# Lab notebook: a three-helix minibinder on a GntR-type domain

The target is the HTH gntR-type domain-containing protein from an Acidobacteriota bacterium, possibly one domain of it. GntR-type proteins are typically bacterial transcription regulators. No binding was ever assayed: structures and outcomes alike are computed.

Target sequence: MHLDVNQSSDPARGLLKENVAQRLREEILAARIAPGEKIVEGKWAREYGVAQISVREALNILAAQGFVTKGHGRSARVLKLERADIIHIYQVRGVLEGLAARLIAEDKLPVDDLELAFDEIHHAIGTGDLRQVIGSVQRFHMLMLEKPRNSVLREHGRRLLVPLYAFTLMKALVKKLDTSPWGRQLRLHRLIIDVLQQGNAHLAEETLIHVTNLFLHAALEVWAQ

Starting binder, 63 residues: MDDIEKFEIALFFLETFFAELFESFGAKKLRNMSPKEVRKFVRRLRRHFRSFFDDDDPKFDKF

The starting design is a bundle of three helices followed by a short tail, and it sits mainly on target helices. Binder helix 1 lies along target residues Arg184, Arg187, Leu188, Leu191 and Val195, with Phe7, Leu11, Leu14 and Phe18 supplying nonpolar surface and Glu15 pairing with Arg187. Around the start of helix 2, Leu30, Arg31 and Met33 meet target Gln198, Gly199 and Asn200. Helix 3 covers target His202, Leu203, Glu206 and His210. In the tail, Phe63 rests on target Gln91, Ile209 and Asn213. This design is the first template.

## The first turns of helix 1

When Ile4Leu/Phe7Asn is introduced into the template, predicted binding to the target weakens. In the template, Ile4 lies against target Arg184, while Phe7 covers Arg184, Gln185, Leu188 and Leu214. The model finds no reliable placement for the mutant, so its new contacts are unknown. A likely factor is Asn7, which is smaller and more polar than the ring it replaces. The template stays.

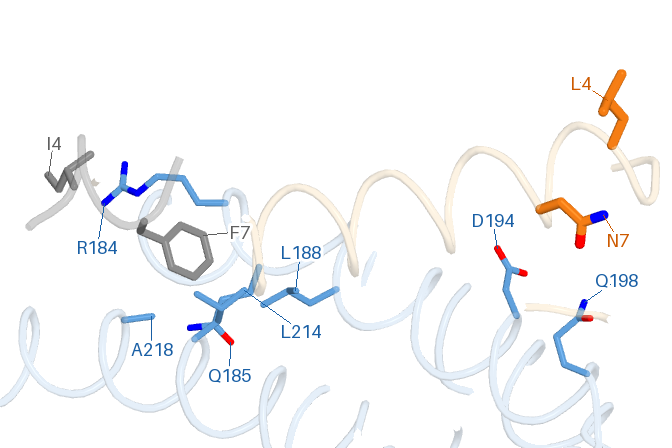
Ile4Leu/Phe7Asn laid onto the earlier design's pose, near target Arg184, Gln185, Leu188 and Leu214, with the old side chains gray, the new ones orange and the target's residues blue. Here and below, any dashes link polar atoms that lie close in one sampled model; only those that persist from model to model count as bonds in the text.

If the binder undergoes Phe7Gln/Val42Asn/Phe49Tyr, its complex with the target is predicted to form less readily. Phe7 has the contacts just described; on helix 3, Val42 touches target Glu206 and Phe49 touches His210. Again the mutant has no dependable pose. Gln7 is longer than Asn but still polar, which probably suits the leucines beneath it poorly. The three substitutions cannot be separated, and the template is kept.

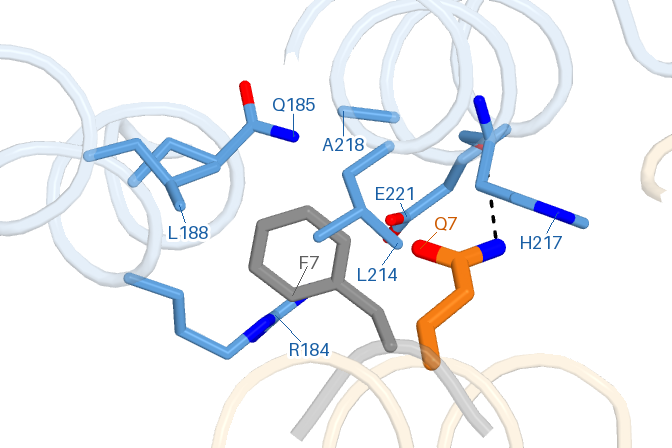
Phe7Gln beside target Arg184, Gln185, Leu188, Leu214 and His217.

## Helix 3 beside Glu206

For the Asp3Tyr/Arg46Thr mutant, we'd expect binding on par with the template's. Residue 3, near the start of helix 1, has no lasting target contact as Asp or as Tyr. On helix 3, Arg46 forms a salt bridge with target Glu206; Thr46 gives that up and hydrogen-bonds to target His210 instead. One polar contact replacing another may account for the small net effect. The template is unchanged.

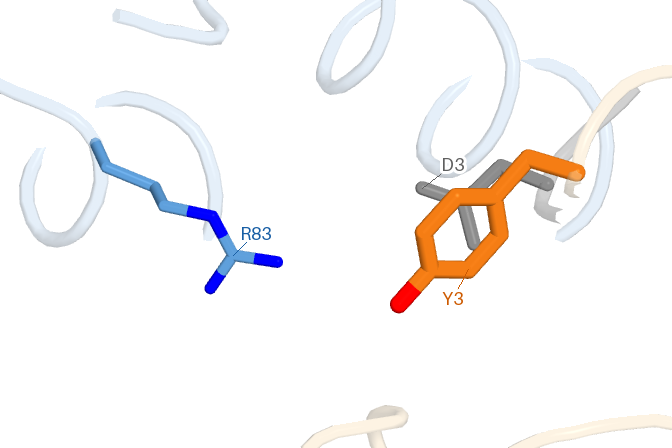
Asp3Tyr, drawn with target Arg83.

The predicted verdict on Leu14Arg/Arg46His is reduced binding. Leu14, midway along helix 1, lies on target Leu191, and Arg46 holds its salt bridge with Glu206. No trustworthy pose emerges for the mutant. Arg14 would put a charge where a nonpolar side chain meets a leucine, a plausible cause, though His46 may contribute. The design is set aside.

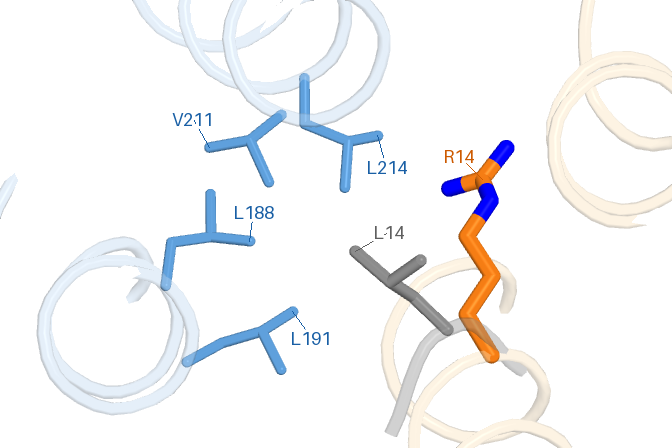
Leu14Arg laid onto the earlier design's pose, near target Leu188, Leu191, Val211 and Leu214.

## The C-terminal tail

When Phe60Ile/Phe63Val is introduced into the template, predicted binding to the target improves. Phe60 only grazes target Asn213, while Phe63 does the tail's work on Gln91, Ile209 and Asn213. In the mutant the roles switch: Ile60 nestles among target Tyr90, Gln91, Ile209, Thr212, Asn213 and Leu216, and its backbone hydrogen-bonds to Asn213, while Val63 has no lasting contact. The gain probably comes from the broader nonpolar contact at residue 60, even though some contacts of Arg31, Val38 and Phe41 are lost. This mutant becomes the template.

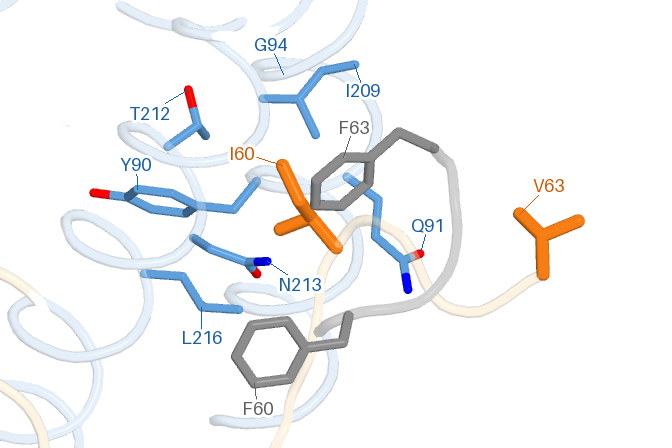
Phe60Ile/Phe63Val, with the old binder laid onto the new pose, near target Tyr90, Gln91, Ile209, Thr212, Asn213 and Leu216.

## Helix 1 along the arginines and leucines

If the binder undergoes Glu15Arg/Phe53His, its complex with the target is predicted to form far less readily. Glu15 packs against target Arg187 and forms a salt bridge with it; Phe53, late in helix 3, covers Leu214 and His217. The mutant's pose is unresolved. Arg15 would set positive charge against positive charge, a likely source of trouble, but the share due to His53 is unknown. The template remains.

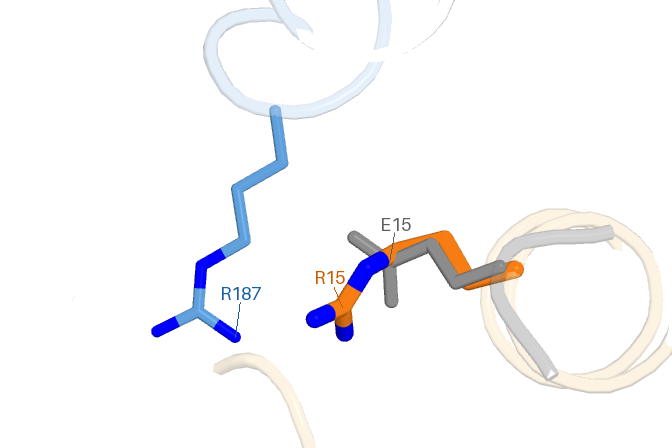
Glu15Arg facing target Arg187.

For the Phe7Leu/Phe18His/Pro35Ser mutant, we'd expect binding much weaker than the template's. In the template, Phe7 now reaches target Ala218 as well as its earlier partners, Phe18 sits on Leu191, Val195 and Thr207, and Pro35, at the start of helix 3, touches His202. The model settles on no pose for the mutant. All three substitutions shrink or polarize a contacting side chain, which may explain the loss without singling one out. It is not carried forward.

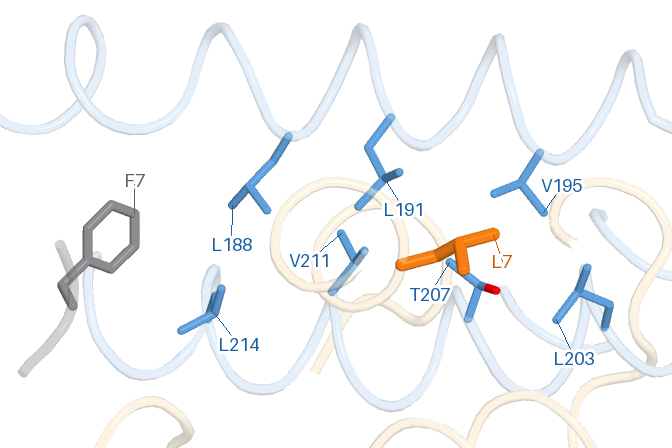
Phe7Leu laid onto the earlier design's pose, near target Leu188, Leu191 and Leu214.

The predicted verdict on Lys6Glu/Phe7Tyr is sharply reduced binding. Lys6 makes only marginal contact with target His217, whereas Phe7 is a major contact. The mutant's placement is too uncertain to read. Tyr7 keeps the aromatic ring but adds a polar hydroxyl, which may fit poorly against Leu188 and Leu214; Glu6 also reverses a charge, so the blame stays shared. The template holds.

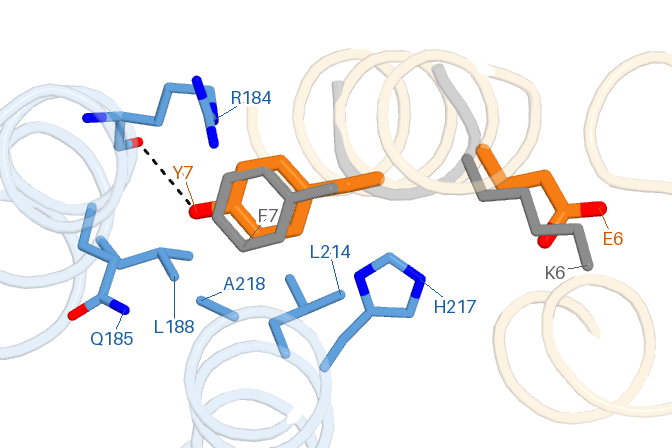
Lys6Glu/Phe7Tyr near target Arg184, Gln185, Leu188, Leu214, His217 and Ala218.

When Phe7Leu/Asp61Arg is introduced into the template, predicted binding to the target weakens. Leu7 is nonpolar like Phe but smaller, so it may cover less of the patch between Arg184 and Ala218. In the tail, Asp61 hydrogen-bonds to target Asn213, and Arg61 reverses its charge. With no convincing pose for the mutant, neither effect can be confirmed. The template is retained.

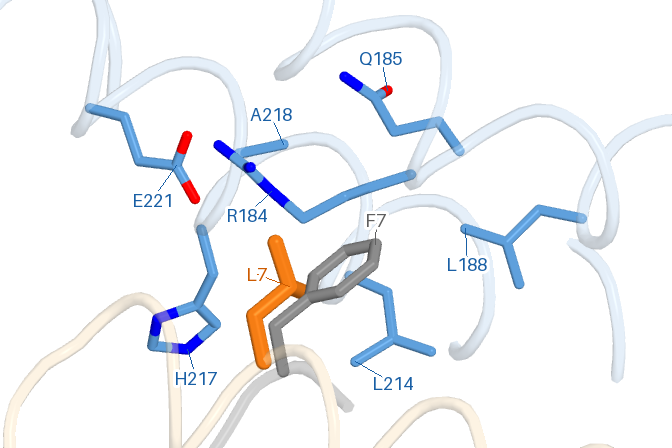
Phe7Leu near target Arg184, Gln185, Leu188, Leu214, His217 and Ala218.

## Glu15 and the tail loop

If the binder undergoes Glu15Asp/Ile60Thr, its complex with the target is predicted to form less readily. Asp15 keeps the negative charge facing target Arg187 but is shorter. Thr60 replaces the Ile that lies among Tyr90, Ile209 and Leu216. The mutant's pose is not reliable. Less nonpolar surface at residue 60 is a reasonable suspect, with the shorter acid possibly adding to it. The template stays in place.

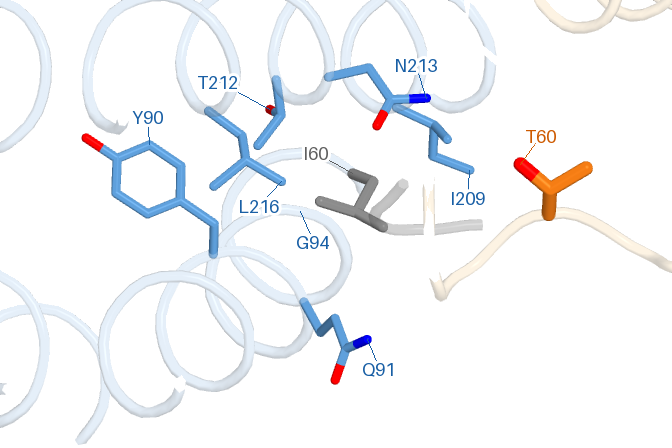
Ile60Thr laid onto the earlier design's pose, near target Tyr90, Gln91, Ile209, Thr212, Asn213 and Leu216.

## The middle of the interface

For the Ala19Tyr/Val42Ser mutant, we'd expect binding much stronger than the template's. Ala19, on helix 1, has no lasting contact; Tyr19 packs on target Leu191 and Asp194 and hydrogen-bonds to Asp194. On helix 3, Val42 only packs on Glu206, while Ser42 keeps that contact and adds hydrogen bonds to Glu206 and His210. New polar contacts at both sites, plus the aromatic surface of Tyr19, probably underlie the gain, though the two substitutions are not tested apart. This mutant is the new template.

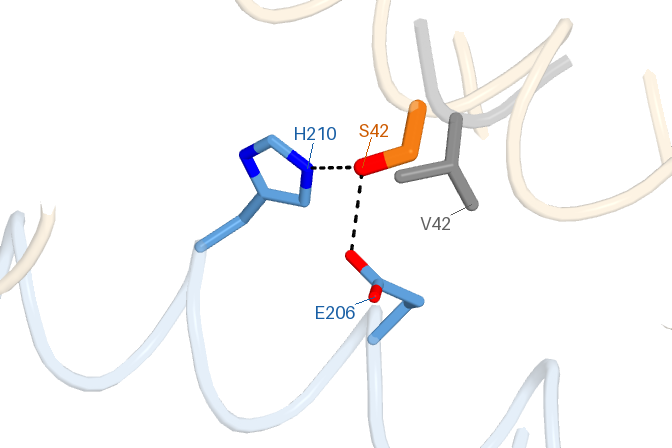
Val42Ser beside target Glu206 and His210.

The predicted verdict on Leu30Val/Phe53Leu is strongly reduced binding. Val30 keeps its backbone hydrogen bond to target Asn200 but loses the packing of Leu30 on Gln198. Leu53 still touches His217, as Phe53 does. Both new side chains are smaller, so thinner nonpolar cover is a possible reason, but the modest contact changes do not fully explain so large a drop. The template is kept.

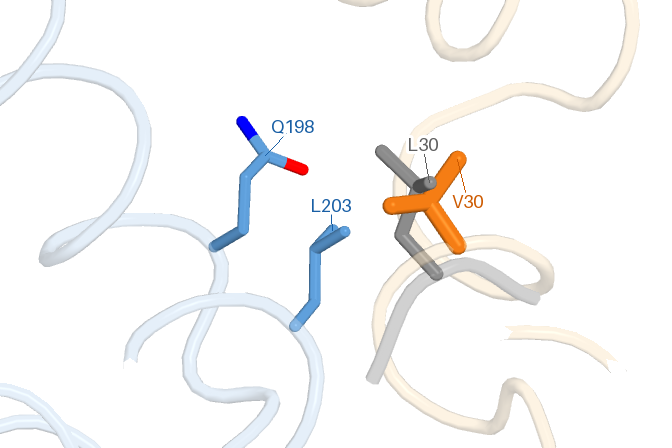
Leu30Val near target Gln198 and Leu203.

When Phe18Val/Pro35Lys/Asp61Arg is introduced into the template, predicted binding to the target weakens greatly. Phe18 lies on target Leu191 and Thr207, Pro35 on His202, and Asp61 now on Ile209. The mutant has no well-defined pose. Val18 offers much less surface than Phe, a likely contributor, while the two added positive charges cannot be judged separately. It goes no further.

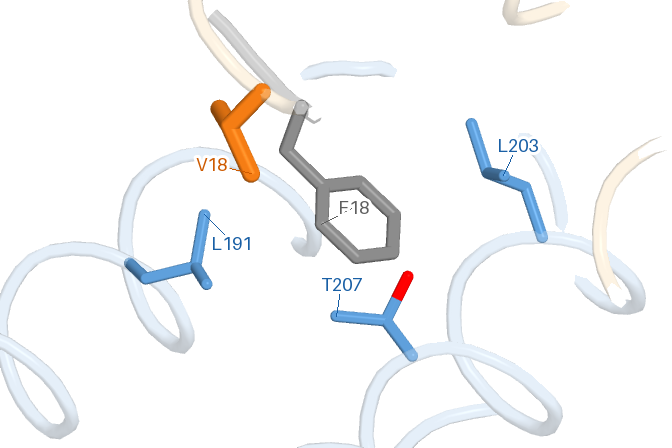
Phe18Val laid onto the earlier design's pose, near target Leu191, Leu203 and Thr207.

## Residue 11 and its neighbours

If the binder undergoes Leu11Tyr/Leu45Val, its complex with the target is predicted to form less readily. Leu11 packs on target Arg187 and Leu188; Tyr11 keeps both, adds Leu214 and hydrogen-bonds to Arg187. On helix 3, Val45 still touches His210, as Leu45 does. These contacts do not account for the loss. The template remains.

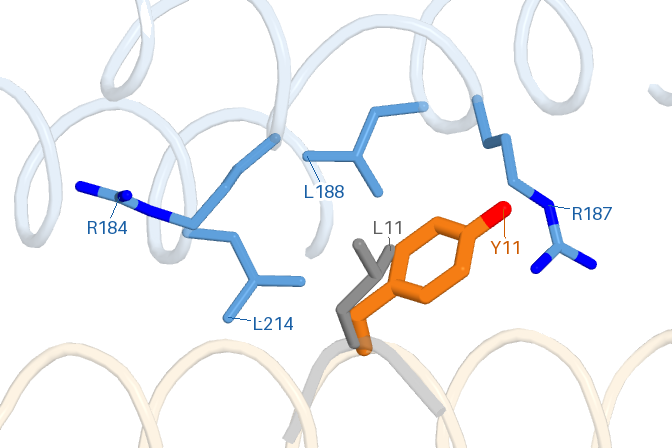
Leu11Tyr near target Arg184, Arg187, Leu188 and Leu214.

For the Phe7Leu/Leu11Tyr/Val63Tyr mutant, we'd expect binding stronger than the template's. Leu7 now rests only on target His217 and Ala218, while Tyr11 packs on Arg184, Gln185, Leu188 and Leu214 and hydrogen-bonds to Gln185. Tyr11 thus takes over the patch Phe7 had covered, so the smaller Leu7 may be tolerated because its neighbour is larger. Residue 63 has no lasting contact before or after. One blemish is binder Asp3, which now sits close to the like-charged Glu221. This mutant is carried forward.

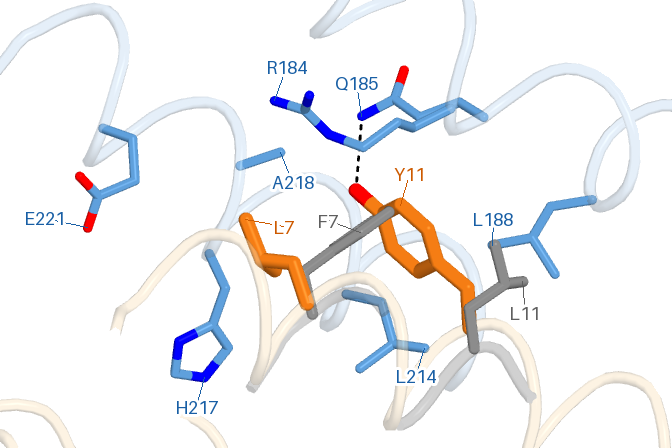
Phe7Leu/Leu11Tyr near target Arg184, Gln185, Leu188, Leu214, His217 and Ala218.

## The best design

The last mutant is the overall best, with predicted binding far stronger than the starting design's. It carries Phe7Leu/Leu11Tyr/Ala19Tyr/Val42Ser/Phe60Ile/Phe63Tyr relative to the start.

Final binder: MDDIEKLEIAYFFLETFFYELFESFGAKKLRNMSPKEVRKFSRRLRRHFRSFFDDDDPKIDKY

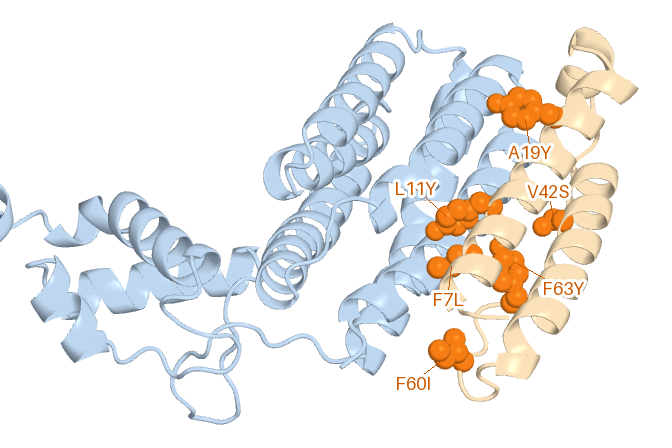
The whole final complex, with the target pale blue, the binder pale orange and the side chains that differ from the start shown as orange spheres.

## What this target wants from a binder

The predictions favor a helix 1 with a continuous nonpolar face. Residues 7 and 11 work as a pair over target Arg184, Leu188 and Leu214: Phe7 with Leu11 serves, and Leu7 with Tyr11 serves better in the one mutant that joins them, alongside a tail change. Polar Asn or Gln at residue 7 appears only in weaker mutants, as does Tyr. Leu14 and Phe18 are best left large and nonpolar against Leu191.

Charge matters beside Arg187, where Glu15 is favored; mutants with Arg or the shorter Asp there fare worse, though always with a second substitution. Tyr19 reaches Asp194 and Ser42 reaches Glu206 and His210, a pairing that coincides with a large predicted gain. Residue 46 looks more forgiving, since Thr can replace Arg at little predicted cost.

At the edges, Leu30 over Gln198, Pro35 on His202 and Phe53 by His217 are worth keeping, although no substitution there is tested alone. In the tail, a nonpolar Ile60 is favored over Phe or Thr, and Arg61 appears only in weaker mutants. The main things to avoid are polar or shrunken side chains on the leucine patch, unless a neighbour fills the space, and positive charge facing the target's arginines.